# Nanobody substitutions at the helix and strand surface of an actinomycete cyclase

The binder covers a surface where a helical stretch, a loop and a β-strand lie side by side on a cyclase from Actinomycetota. Binding effects are judged from predicted structures of the complex, so both structures and outcomes are computed rather than measured.

Target sequence (possibly a single domain): MSTLLAIRHNVADFSVWRVSYDRAATIRATHGCTADSVFRSAEYPNDVFVTHEFPSHAQASAFVADPQLHKLMEVAGVASAPRFEIFDRA

Starting nanobody, a 122-residue VHH: EVQLQASGGGLVQAGGSLRLSCAASGSSINLYEMAWYRQSPGKERELVAKSWFGVTEYADSVKGRFTISNDAAKNTVDLQMNSLKPEDTAVYYCNAEPLVRGDSRGEPPDVWGQGTQVTVSS

Numbering is sequential along each chain rather than by an antibody scheme, and all substitutions are in the binder. Initially, CDR1 rests on the target's V64, A65 and H70, CDR2 reaches from the helical region to the V78–P82 loop, and CDR3 pairs its backbone with the strand at F84 and I86.

## 1. E57D/G102D

Binder E57, in CDR2, has no steady target contact, while G102, in CDR3, forms a backbone hydrogen bond with target I86. Swapped into the starting design, the pair is predicted to boost binding, and both substitutions are kept.

The pose shifts. D102 packs against target H57 and I86, D57 still makes no steady contact, and binder W52 trades target V78 and S80 for H70 and M73. An aspartate may suit the neighboring histidine, but neither substitution is tested alone.

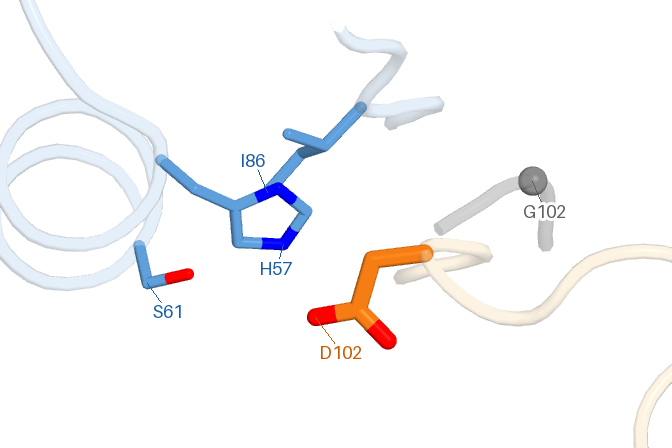
G102D with target H57, S61 and I86, the old binder overlaid on the new pose; close-ups show old side chains in gray, new ones in orange and target residues in blue. Dashes in these pictures mark polar contacts in a single prediction; the text counts only contacts that most of the models share.

## 2. L99W

In CDR3, L99 lies against target A81, P82 and F84 and hydrogen-bonds to the F84 backbone. Here L99W lowers predicted binding, so leucine stays.

Tryptophan keeps the F84 interactions and reaches target M73, but leaves A81 and P82. Contacts also rearrange in the other two CDRs, suggesting that the indole is too bulky to fit without disturbing its neighbors.

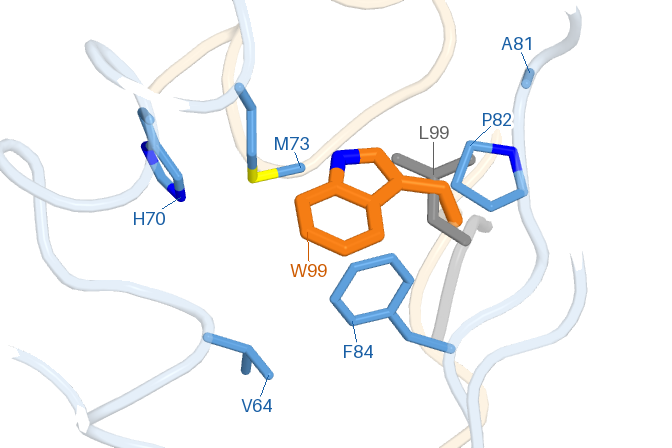
L99W among target V64, H70, M73, A81, P82 and F84.

## 3. G54R

G54, in CDR2, hydrogen-bonds to target E74 through its backbone. Under the G54R variant, the modelled interaction is favored, and arginine is carried forward.

R54 packs against E74 and forms a salt bridge with it. The gain probably comes from giving this helical carboxylate a positive partner, which glycine cannot supply.

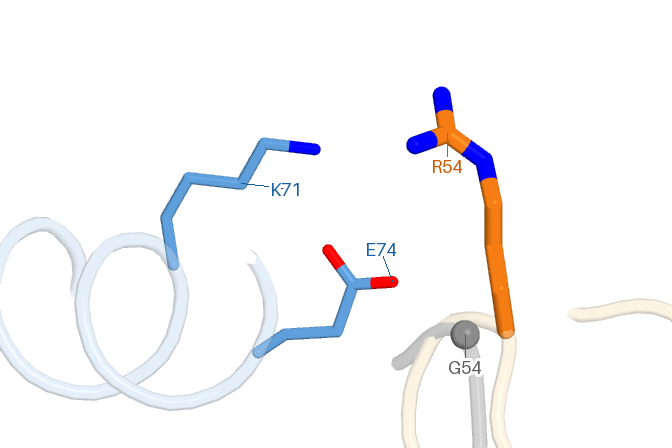
G54R beside target K71 and E74.

## 4. F53L/S104R

CDR2 residue F53 touches target H70, K71 and E74, whereas CDR3 residue S104 now has no steady partner. Introducing F53L/S104R gives an improvement in predicted binding, and both join the best design so far.

L53 retains H70 and E74, while R104 lies against target H57 and forms a salt bridge with D88. Binder N30 and L31 also regain contact with the helical region. The new charge pair is a plausible contributor, though its share cannot be separated from that of L53.

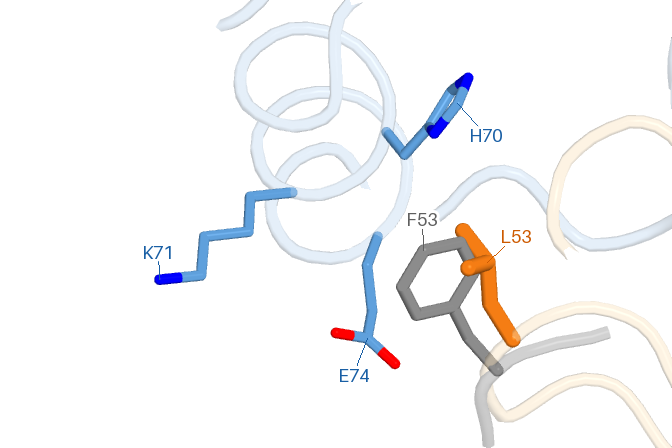
F53L beside target H70, K71 and E74.

## 5. L53G/R101Y

L53 rests on target H70 and E74. R101, in CDR3, packs on target E85 and the like-charged R83, and its backbone bonds to F84 and I86. Applied to the best design so far, L53G/R101Y is predicted to disfavor binding and is dropped.

Y101 preserves the backbone pairing and touches E85 and F87. G53 only grazes E74, and the neighboring R54 loses its salt bridge. Weakened support for CDR2 may therefore outweigh any relief of charge repulsion.

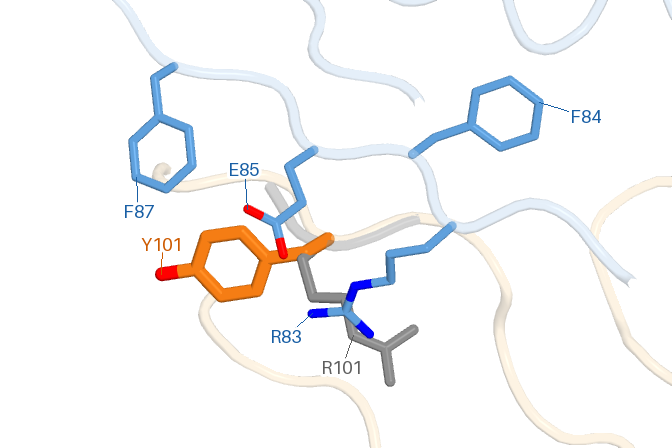
R101Y over target R83, F84, E85 and F87.

## 6. R101N/R104E

R101 lies over target R83 and E85, and R104 engages target H57 and D88. Changing both impairs computed binding, so the arginines remain.

N101 keeps the strand pairing and hydrogen-bonds to E85, but E104 finds no steady partner. The likely cost is replacing the salt bridge to D88 with a side chain of the same charge as that aspartate.

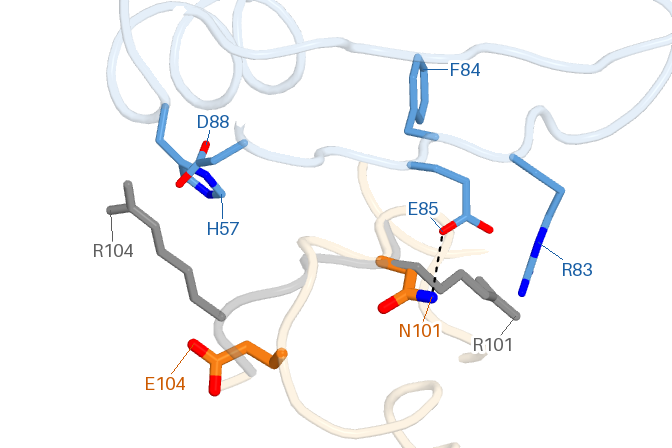
R101N/R104E with target H57, R83, F84, E85 and D88.

## 7. V55W

V55, in CDR2, sits against A79 and S80 in the target loop. Here V55W lowers expected binding and is not retained.

Tryptophan keeps both contacts and adds a hydrogen bond to the A79 backbone, so the contacts do not explain the decline.

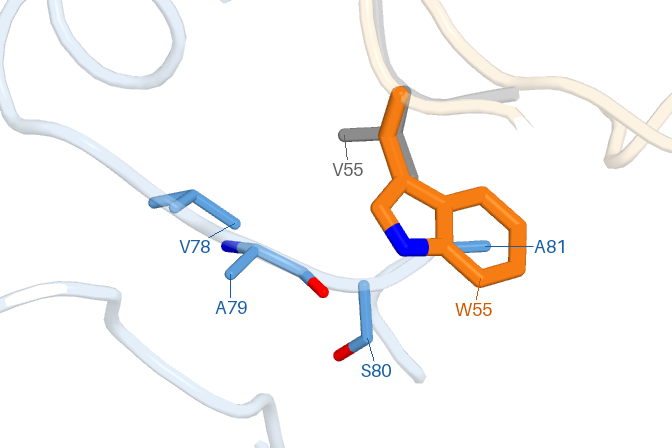
V55W beside target V78, A79, S80 and A81.

## 8. N30V/R104K

N30, in CDR1, packs against target H70 and hydrogen-bonds to it, while R104 contacts target H57 and D88. Under N30V/R104K, the predicted interaction is disfavored, and the pair is discarded.

K104 reproduces the arginine's contacts, including the salt bridge. V30 still touches H70, but its side chain cannot hydrogen-bond. That is the visible loss, although lysine could also contribute.

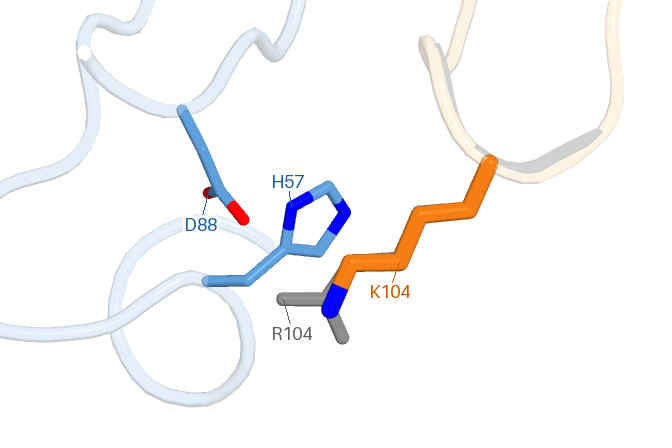
R104K with target H57 and D88.

## 9. L99Y/D102R

L99 contacts target P82 and F84, and D102 now hydrogen-bonds to target H57 as well as packing against it. Introducing L99Y/D102R brings a large decline in predicted binding, and neither is kept.

The complex cannot be modelled with confidence, so no new contacts can be assigned. Extra bulk at 99 and charge reversal at 102 are both possible causes.

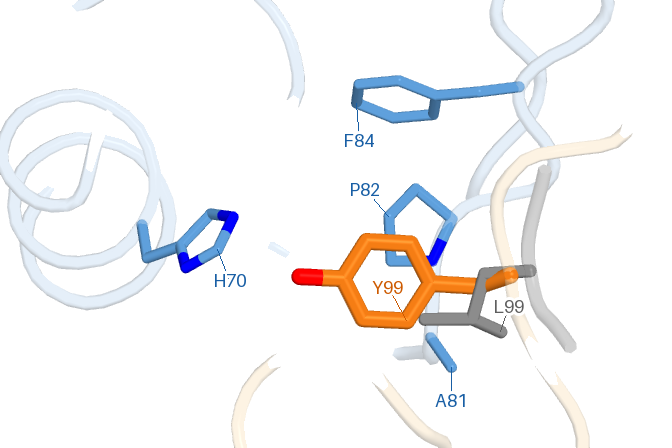
L99Y with target H70, A81, P82 and F84.

## 10. R101Y/R104H

R101 runs along the target strand at R83–I86, and R104 pairs with target D88 beside H57. Applied together, R101Y/R104H is about neutral for predicted binding, and the best design so far is unchanged.

Y101 maintains the backbone bonds and packs on E85 and F87. H104 hydrogen-bonds to both H57 and D88, perhaps standing in for the salt bridge. Both residues seem tolerated, though opposing effects could cancel.

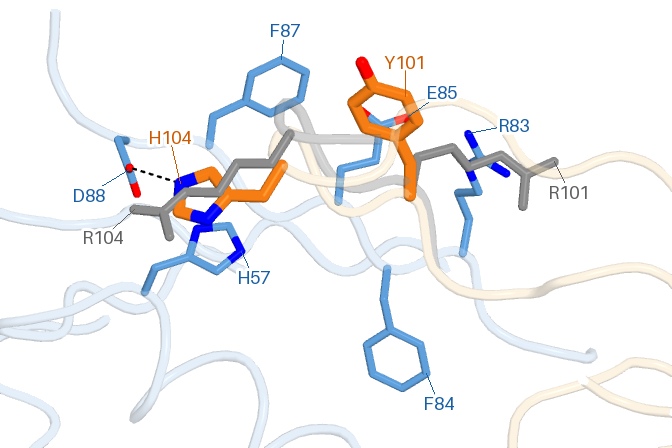
R101Y/R104H with target H57, R83, F84, E85, F87 and D88.

## 11. R101Y/D102R

R101 covers target R83 and E85, while D102 bonds to target H57. Swapped into the best design so far, R101Y/D102R impairs modelled binding and is set aside.

Y101 hydrogen-bonds to R83 and keeps the strand pairing. R102 bonds to target S61 instead of H57, and binder R104 also loses H57. Since Y101 appears tolerated in step 10, disruption around this histidine is the likelier cause.

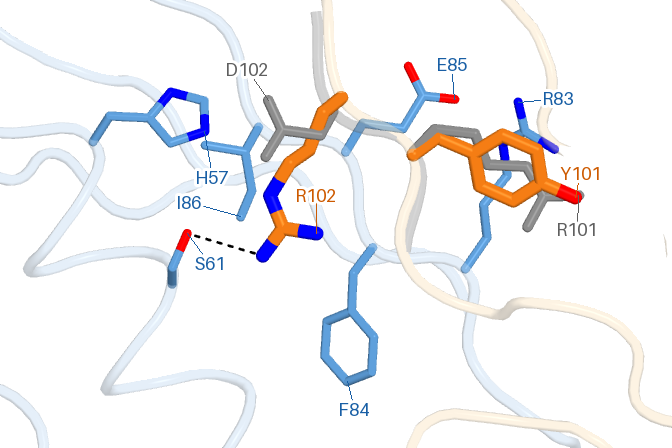
R101Y/D102R with target H57, S61, R83, F84, E85 and I86.

## 12. L31F/R104Y

L31, in CDR1, rests on target V64 and A65, and R104 holds target H57 and D88. Here L31F/R104Y sharply lowers predicted binding, so both are rejected.

F31 moves onto A65 and H70, while binder N30 loses H70. Y104 makes no steady contact. The large drop may reflect damage to two separate parts of the interface.

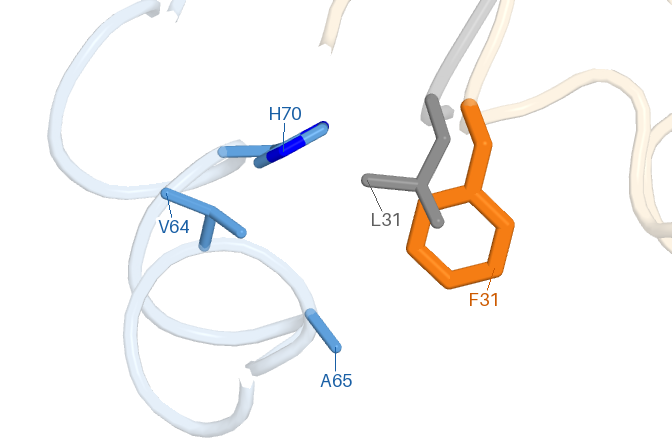
L31F beside target V64, A65 and H70.

## 13. L31P/R54M

L31 packs on target V64 and A65, and R54 forms the salt bridge with target E74. Under L31P/R54M, the computed interaction is strongly disfavored, and the pair is not adopted.

P31 has no steady contact, and binder N30 again parts from target H70. M54 retains packing and a backbone hydrogen bond with E74, but carries no charge. Losing the CDR1 contacts and the salt bridge probably both matter.

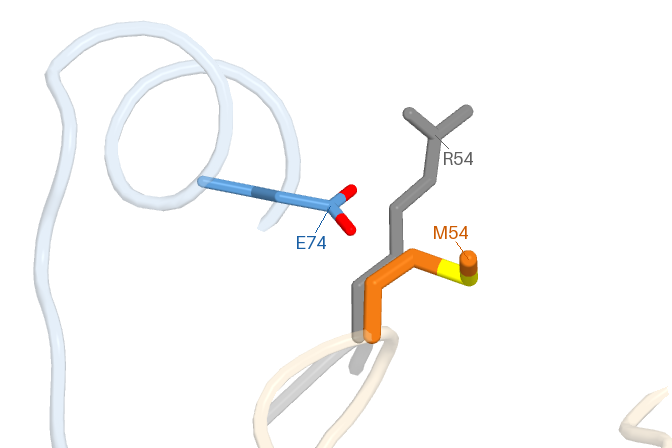
R54M beside target E74.

## 14. V100M

V100, in CDR3, packs on target F84 and I86. Introducing V100M gives a decline in expected binding, so valine stays.

Methionine keeps these contacts and reaches target V64, but the hydrogen bond from binder N30 to target H70 disappears. The longer chain may nudge CDR1, or support the strand pairing less well than β-branched valine.

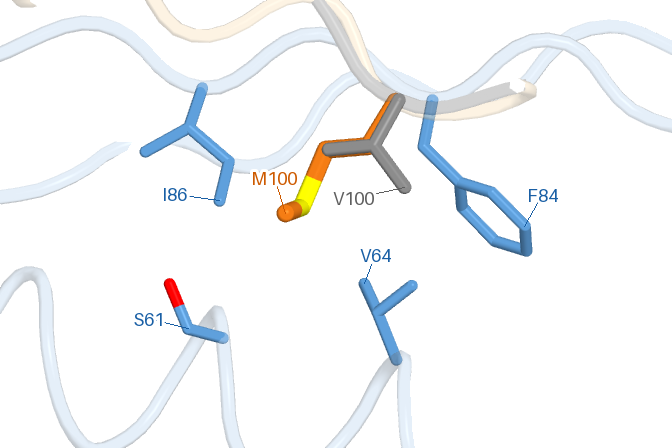
V100M among target S61, V64, F84 and I86.

## 15. L31R

L31 covers the nonpolar target residues V64 and A65. Applied alone, L31R is predicted to disfavor binding and is dropped.

Arginine only brushes A65, and binder N30 loses target H70, as it does with phenylalanine or proline at 31. Leucine therefore seems both to fit this patch and to position its neighbor.

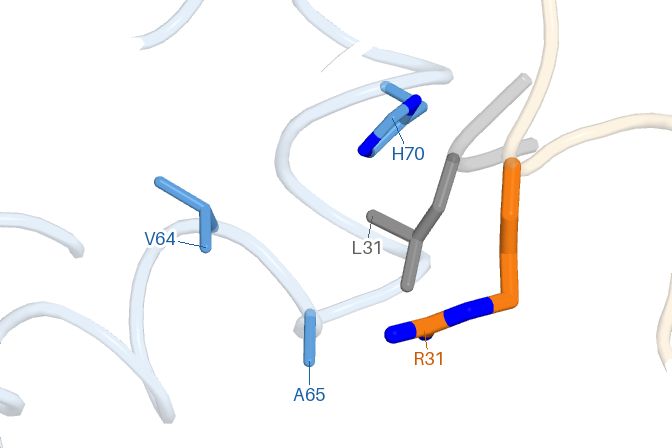
L31R beside target V64, A65 and H70.

## 16. W52F/L99M

W52, in CDR2, spans target M73, V78, A81 and P82, while L99 touches target P82 and F84. Together, W52F/L99M greatly impairs predicted binding, and neither is retained.

F52 reaches only A81 and P82, whereas M99 keeps the leucine's contacts and adds A81. The smaller ring's reduced coverage is the more evident explanation, although it is not tested alone.

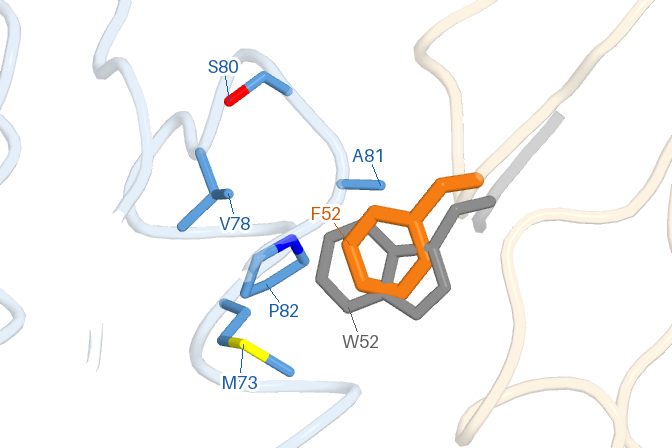
W52F among target M73, V78, S80, A81 and P82.

## Resulting design and target preferences

The best design overall comes from step 4 and carries F53L/G54R/E57D/G102D/S104R. Its interface is modelled with confidence, and its predicted binding is far better than that of the starting nanobody.

Final sequence: EVQLQASGGGLVQAGGSLRLSCAASGSSINLYEMAWYRQSPGKERELVAKSWLRVTDYADSVKGRFTISNDAAKNTVDLQMNSLKPEDTAVYYCNAEPLVRDDRRGEPPDVWGQGTQVTVSS

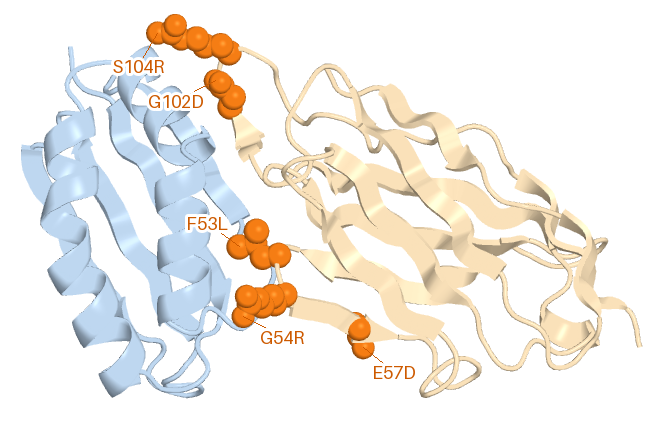
The whole final complex, with the target in pale blue, the binder in pale orange and side chains that differ from the start as orange spheres.

The predictions favor a CDR3 that pairs its backbone with target F84 and I86, with compact nonpolar side chains at binder L99 and V100. Position 101 keeps this pairing with several side chains. On the helical side, they favor binder L31 against target V64 and A65, a hydrogen-bonding N30 at H70, and L53 against H70 and E74. Binder W52 supplies a broad aromatic face to target M73 and the adjoining loop.

Around this core, the favored polar partners are binder R54 for target E74, D102 for H57, and R104 for D88, where histidine may also serve. The models argue against added bulk at binder positions 55, 99 and 100, and against charge at 31. With less certainty, because these changes come in pairs, they also disfavor shrinking 52, removing the side chain at 53, and reversing the charge at 102 or 104.